# Reading a minibinder's interface, change by change

The target is a PAS domain-containing protein from Ferrovibrio.

Target sequence: MSAEPLFIPSEHALVRIDRIPLTQVHARDGKFSLAEAVWGRDNGEPATLPFVTAMRRLFDPDPAHVIDTTAKHVLAWRIIDFDNHPFVLDGEDVSNLCLGAIRQAPARIAAEQTYAAVVAERMPACFQVAMSIRVYQRAMFPFFDEDGHVSRVVTLIRPLTPGVALAAVSH

Starting minibinder: MSKRRKKLSKEQLEEYKKAYKNLFSNLFDIFKEIEKTDDPDKEKKLDLVEKGMKAVLEAYKELVEENE

Computed backbone of the complex, before any changes:
């Protein structure tokens, strides 16, 4: 059984989002498996920034992001740690934006749907996101506040197609 | 433009130090668990975990150097 696609509104059919099991990630780099194993030992209790800092060092230069999910509505959730270049955003700088302010519709849809899913499920999840010339995987890890609510989500990115200069055309 | 302009509070610093020590401990435990397996990819997985432990130590050193 392959990944389950998320529902995509017809006017935004420029992106495909498929959930994939973390256990089916390619063994080549082991990034998502290690991150899941580390997260699982504390069930989201580690401080978010030390976790993402360690993962960034280990898997440099792959992007990683931290989202503040404490606002009531998903579109008001804010990107709060963004010191890697986002390969998915085609020149849009999304530092310190809320999710609803992302101008590129495929990126906004992917973020909205995948972050909403992880917060609702309260468990790590992995998705493959395919846009016109860009495919990447995102492994997402919820972190909890003192009241047990998801207050942050860390996203680790594995690019599957390079930027425009190294796109699939180079095969 | 710097990613980290302000030093952490004493409380935040101690929290982050504890979190890094915990991350290292978790990686060490994962290392020990993998050592006991017969996984055909054992050597590759142990190498990755060891690199992860090194990355945590380097992040810890940086945290201390910036805030002490």
């Amino acid at each position: 059984m392959s990944a389950e696609p998320l529902f995509i509104p017809s006017e935004h059919a420029l992106v495909r989002i498929d959930r994939i099991p973390l256990t089916q990630v390619h063994a080549r780099d082991g990034k998502f498996s290690l991150a899941e194993a580390v997260w699982g030992r504390d069930n989201g209790e580690p401080a978010t920034l030390p976790f993402v800092t360690a993962m960034r060092r280990l898997f440099d230069p792959d992007p990683a992001h931290v989202i503040d999910t404490t606002a009531k509505h998903v579109l008001a959730w804010r990107i709060i740690d963004f010191d890697n270049h986002p390969f998915v955003l085609d020149g849009e700088d999304v530092s310190n934006l809320c999710l609803g302010a992302i101008r590129q519709a495929p990126a906004r849809i992917a973020a909205e749907q995948t972050y909403a899913a992880v917060v609702a499920e309260r468990m790590p999840a992995c998705f493959q996101v395919a846009m016109s010339i860009r495919v990447y995987q995102r492994a997402m890890f919820p972190f909890f506040d003192e009241d047990g609510h998801v207050s942050r989500v860390v996203t680790l990115i594995r690019p599957l197609t390079p930027g425009v200069a190294l796109a699939a055309v180079s095969h | 433009m710097s990613k980290r302009r302000k030093k952490l509070s004493k409380e935040q610093l101690e929290e982050y130090k504890k979190a890094y020590k915990n991350l290292f401990s978790n990686l060490f435990d994962i290392f020990k668990e993998i050592e006991k397996t017969d996984d055909p990819d054992k050597e590759k997985k142990l190498d990755l975990v060891e690199k992860g432990m090194k990355a945590v130590l380097e992040a810890y050193k940086e945290l201390v150097e910036e805030n002490e």

All structures and binding effects described here are computed predictions, not laboratory measurements.

## L23E, I30A and E58I

The starting design is our template, the best design so far. What do L23E, I30A and E58I do to it?

Prediction: The modelled interface deteriorates sharply. In the template, L23 rests on target P50, I30 covers target A37, V38 and R41, and E58 forms a salt bridge with target R57. The candidate cannot be placed reliably. Charging one hydrophobic contact, shrinking another and removing an ion pair could each contribute.

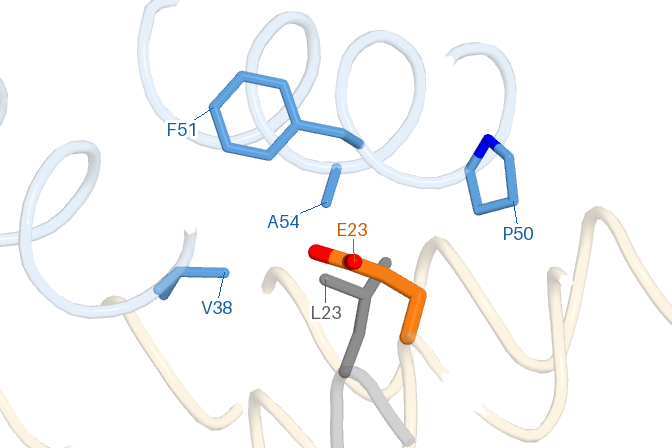
L23E beside target V38, P50, F51 and A54, with the old side chain gray, the new one orange and target residues blue. Each close-up shows one of several predicted models, with close polar atoms joined by dashes; the text counts only contacts that most of the models share.

## K3N, E15W and K44S

How does the template respond to K3N, E15W and K44S?

Prediction: Computed binding is about the same, so the template stays. W15 gains a contact with target P46, S44 gives up the lysine's faint touch on target A27 and R28, and position 3 remains unengaged. Extra contact need not bring a gain.

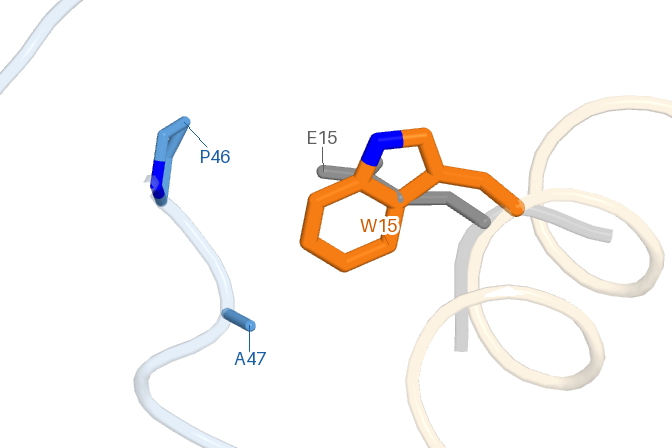
E15W with target P46 and A47.

## K3E and N26E

What follows from adding glutamates through K3E and N26E?

Prediction: This candidate is expected to be a much weaker binder. N26 lies against target R41 and hydrogen-bonds to target D42. E26 keeps the former contact but brings a negative charge close to the aspartate, while binder L27 and I30 lose target V38. Repulsion is a plausible cause, though K3E, which makes no steady contact, is not tested alone.

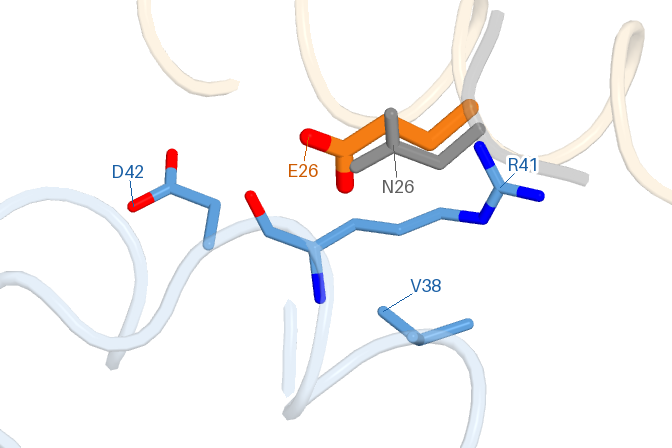
N26E with target V38, R41 and D42.

## E33Q and K44E

Do the charge changes E33Q and K44E matter?

Prediction: The calculation disfavors them. E33 forms a salt bridge with target R41, which neutral Q33 only grazes. E44 loses the lysine's marginal contact with target A27 and R28. The missing ion pair seems the likelier cost.

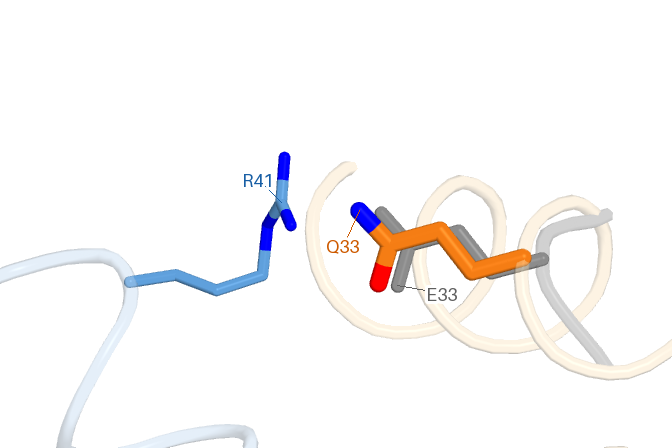
E33Q with target R41.

## M1L, D29E and K51E

What about M1L, D29E and K51E together?

Prediction: The modelled interface improves, and this candidate becomes the template. E51 settles against target L58, which K51 only brushed, and binder E58 adds packing against target R57. Yet E29 loses the aspartate's salt bridge to target R41, and position 1 stays unengaged. Replacing lysine with an acid may suit the region around target R57, but no change can be credited individually.

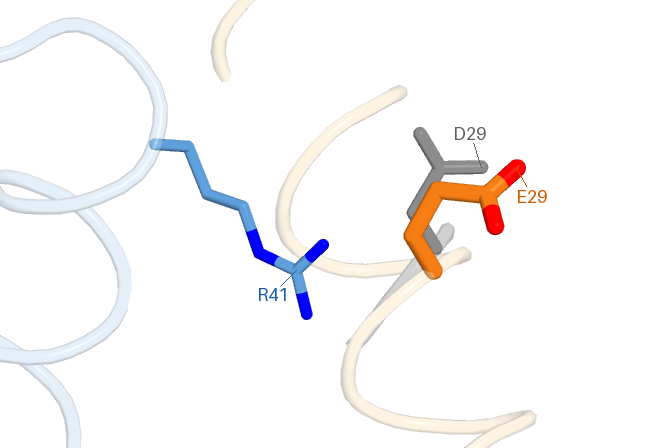
D29E with target R41.

## E33Y, L48Y and V56M

How does the new template take E33Y, L48Y and V56M?

Prediction: The predicted effect is strongly negative, and no dependable bound arrangement emerges. E33Y removes the charge that pairs with target R41. L48 fits against target G30, K31 and L34, where tyrosine may be too bulky. V56 only skims target A54, leaving methionine's role unclear.

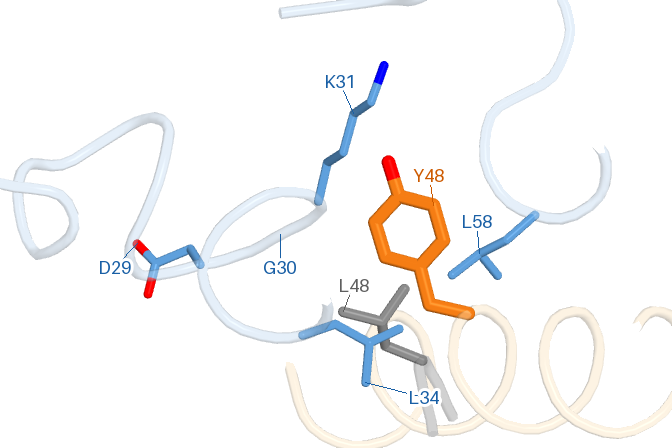
L48Y with target D29, G30, K31, L34 and L58.

## Y20W, L48F and E62D

Y20W, L48F and E62D each preserve broad chemical character. What would you expect?

Prediction: The candidate is predicted to bind far more weakly. W20 keeps target P50 and adds T53, F48 keeps the leucine's partners and adds target F59, and D62 still pairs with target R57. Elsewhere, binder Y16 and E58 lose their packing on target P50 and R57, respectively. Larger rings may disturb the fit, but the contacts do not fully explain so large a decline.

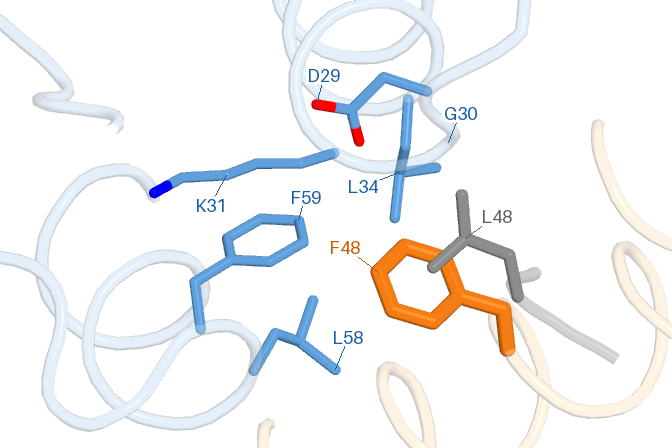
L48F with target G30, K31, L34 and F59 among its neighbors.

## L27P, V49F and A55G

What happens with L27P, V49F and A55G, all within the binder's helices?

Prediction: The calculation strongly disfavors this candidate and cannot position it with confidence. In the template, L27 contacts target L34 and V38, V49 lightly touches target L34, and A55 meets target R57. Proline and glycine both tend to destabilize helices, so the damage may extend to the fold.

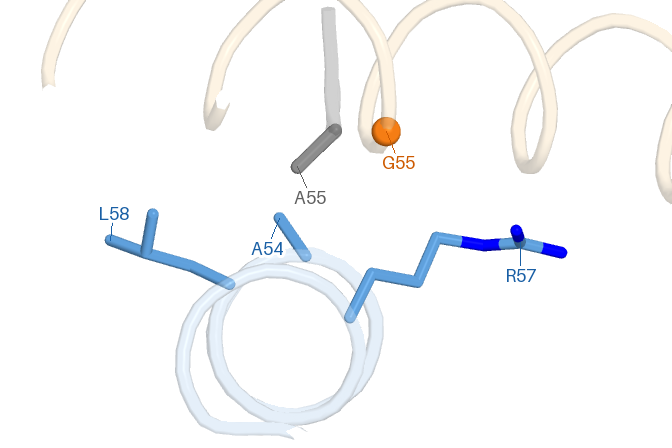
A55G laid onto the template's pose, with target A54, R57 and L58.

## E15K and N26V

Where do E15K and N26V lead?

Prediction: Expected binding is essentially unchanged, and the template stands. V26 trades the hydrogen bond to target D42 for packing on target V38, while keeping target R41. Position 15 remains unengaged. Binder Y16 loses target P50 and binder L27 loses target L34, so gains and losses may cancel.

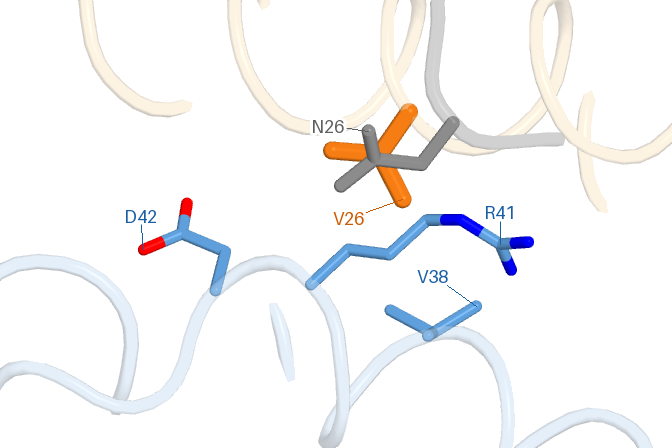
N26V with target V38, R41 and D42.

## Y20F and I30M

What comes of removing a hydroxyl with Y20F and a branch with I30M?

Prediction: The modelled interface deteriorates. F20 keeps target P50 and adds L49, while binder A59 gains target T53. However, M30 retains only target V38 and R41, losing L34 and A37, and binder L27 also loses target L34. Branched isoleucine may fill this patch better than flexible methionine.

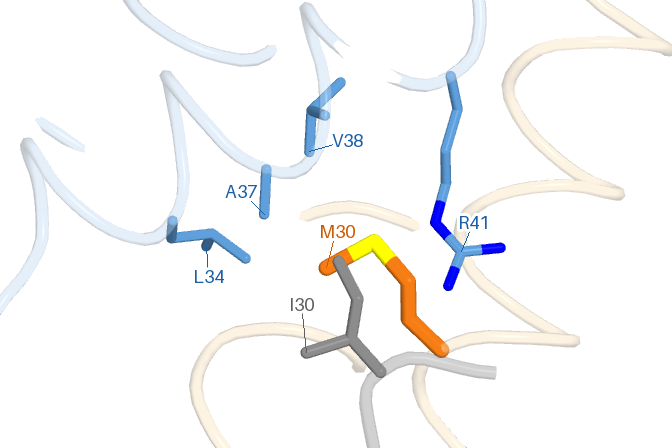
I30M with target L34, A37, V38 and R41.

## A55T, E58Q and E62Q

How do A55T, E58Q and E62Q fare along the second helix?

Prediction: A much weaker binder is expected, with no trustworthy placement. All three original residues meet target R57, A55 through packing and the glutamates through salt bridges. Glutamine keeps roughly their size without their charge, suggesting lost attraction, though threonine may also crowd the site.

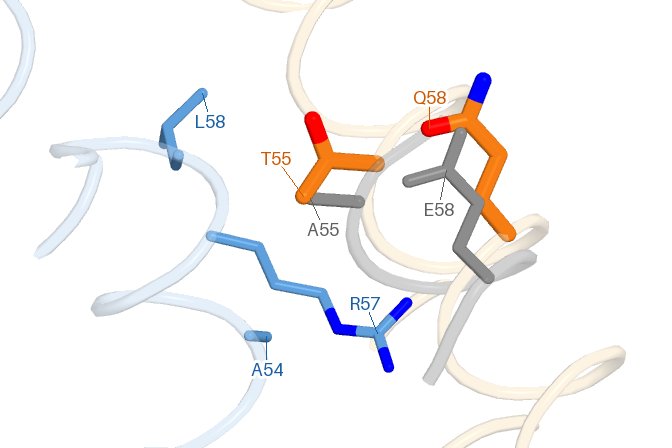
A55T and E58Q with target A54, R57 and L58.

## N26V and T37S

What if N26V comes with T37S?

Prediction: This candidate is predicted to bind more tightly and becomes the template. V26 again lies against target V38 and R41, giving up the hydrogen bond to target D42. Binder Y16 and E58 lose packing on target P50 and R57, respectively, and loop position 37 has no steady contact before or after. Valine plausibly suits the hydrophobic patch, and this time binder L27 keeps target L34. Still, the neutral result alongside E15K prevents crediting valine alone.

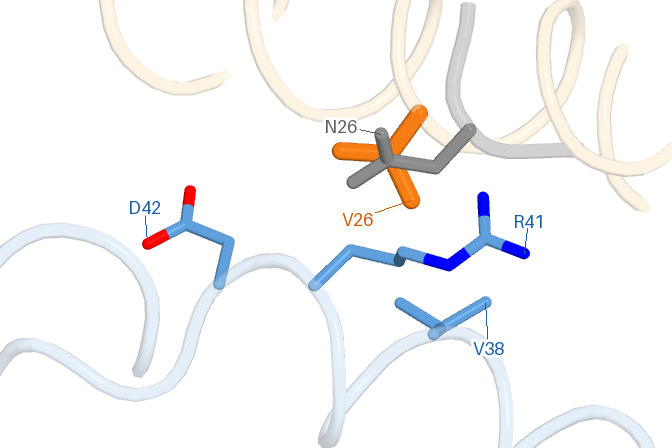
N26V beside target V38, R41 and D42.

## K3R, E15K and Y16N

Do K3R, E15K and Y16N shift the balance?

Prediction: The predicted effect is roughly neutral, and none is kept. R3 loses a glancing contact with target F82, position 15 stays unengaged, and N16 only brushes target L49, where tyrosine packed. That aromatic contact appears dispensable here.

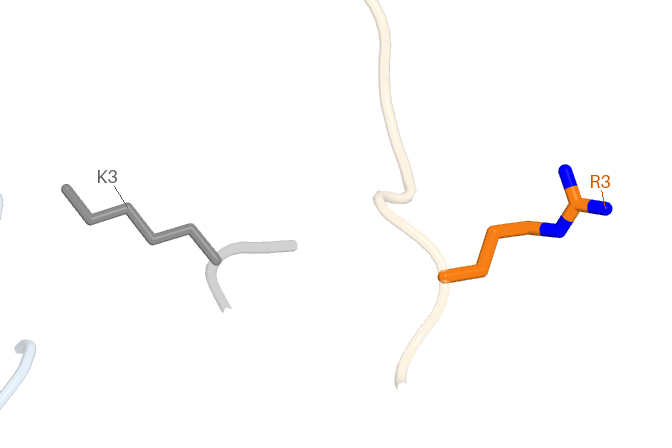
K3R, with the old binder laid onto the new pose and no target residue close enough to draw.

## K3E and Y16K

And if the changes are K3E and Y16K?

Prediction: Weaker binding is predicted. E3 likewise leaves target F82, and K16 scarcely reaches target L49. Binder L48 gains target L58, but binder L27 loses target V38. Since the previous candidate tolerates losing the ring, the new charges may be responsible.

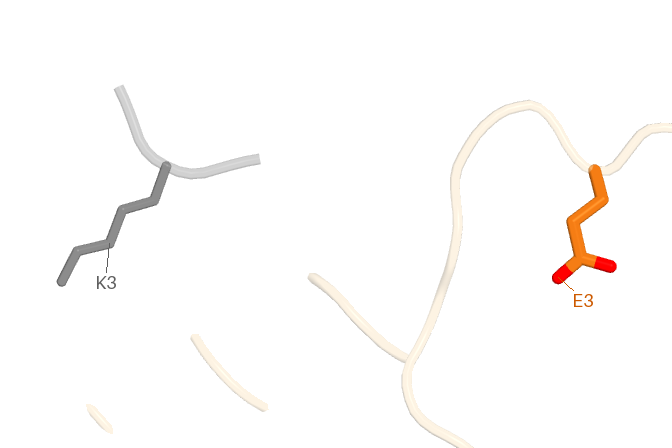
K3E, with the old binder laid onto the new pose and no target residue within drawing range.

## Y16I, E29W and A59W

What do you make of Y16I, E29W and A59W?

Prediction: The modelled interface deteriorates severely, leaving the binder's position uncertain. In the template, Y16 meets target L49, E29 grazes target R41, and A59 sits against target R57. Tryptophan may not fit where that small alanine does, although the other changes could contribute.

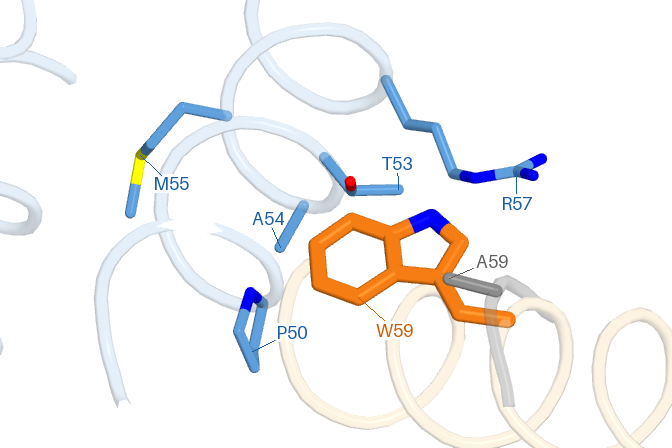
A59W laid onto the template's pose, with target P50, T53, A54, M55 and R57.

## I30F, E51L and A55M

How does the target receive the hydrophobic changes I30F, E51L and A55M?

Prediction: They are heavily disfavored by the calculation, which finds no convincing complex. I30 nestles among target L34, A37, V38 and R41, while E51 and A55 meet target L58 and R57. Phenylalanine and methionine may overfill these spaces, and leucine removes a possibly useful charge.

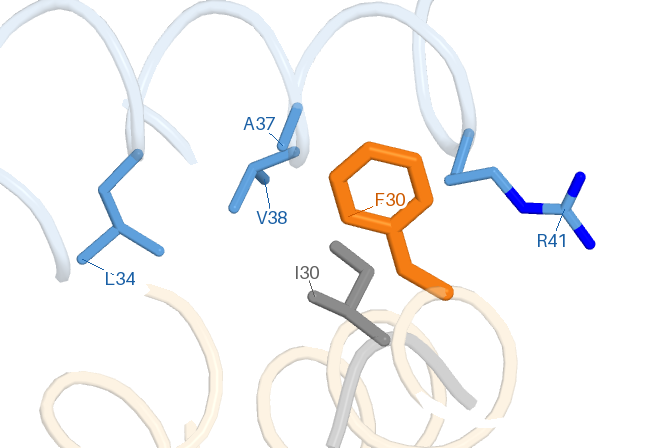
I30F with target L34, A37, V38 and R41.

## V49M and E58W

What is the effect of V49M with E58W?

Prediction: Much weaker binding is expected. M49 packs against target L34, which valine hardly reached, while W58, like the glutamate, only skims target R57. The binder shifts: its A19 moves from target P50 to P46, and its Y20 loses both packing and a hydrogen bond with target T53. Added bulk on the second helix may displace the first.

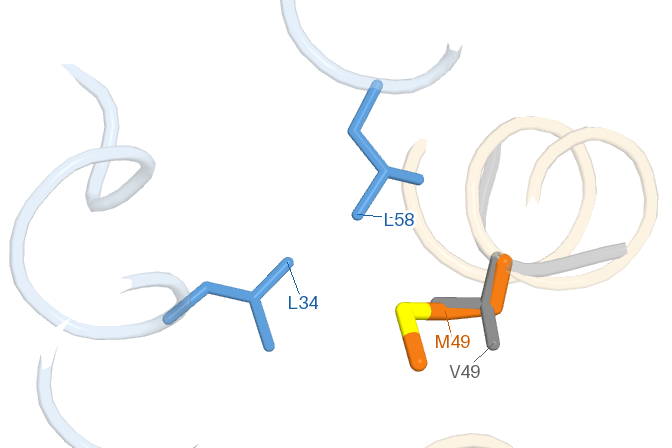
V49M, with the old binder laid onto the new pose, beside target L34 and L58.

## What this target wants from a binder

The best design overall carries M1L, N26V, D29E, T37S and K51E. It has a confidently modelled interface and is predicted to bind more tightly than the start.

Final sequence: LSKRRKKLSKEQLEEYKKAYKNLFSVLFEIFKEIEKSDDPDKEKKLDLVEEGMKAVLEAYKELVEENE

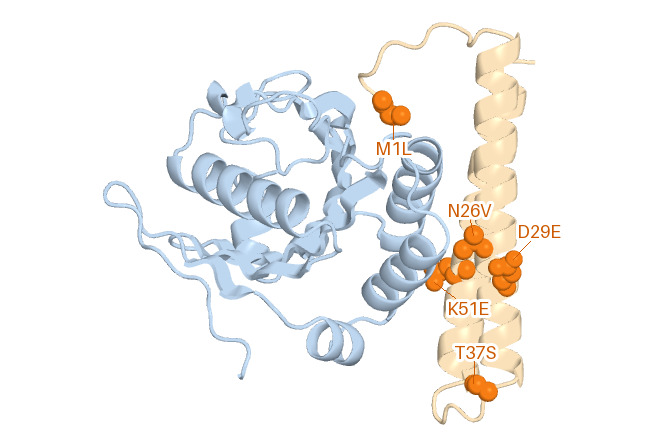
The final complex, with the target pale blue, the binder pale orange and side chains that differ from the start as orange spheres.

The predictions favor branched hydrophobic side chains over target L34 and V38, supplied by binder V26, L27, I30 and L48. Binder A19, Y20 and L23 cover target P50, with Y20 also hydrogen-bonding to target T53.

They also favor acids facing the target's arginines: binder E33 for R41, and binder E62, with E58 nearby, for R57. Small binder residues A55 and A59 lie against that same R57, and binder E51 meets target L58. Binder positions 3, 15 and 16 tolerate some variation, though both candidates containing K3E are disfavored.

Because the changes come in groups, individual lessons remain inferences. The predictions argue against an acid at binder position 26 beside target D42, neutralizing binder E33 or the E58 and E62 pair, putting proline or glycine into the helices, and adding bulk at binder positions 30, 48, 49, 55 and 59.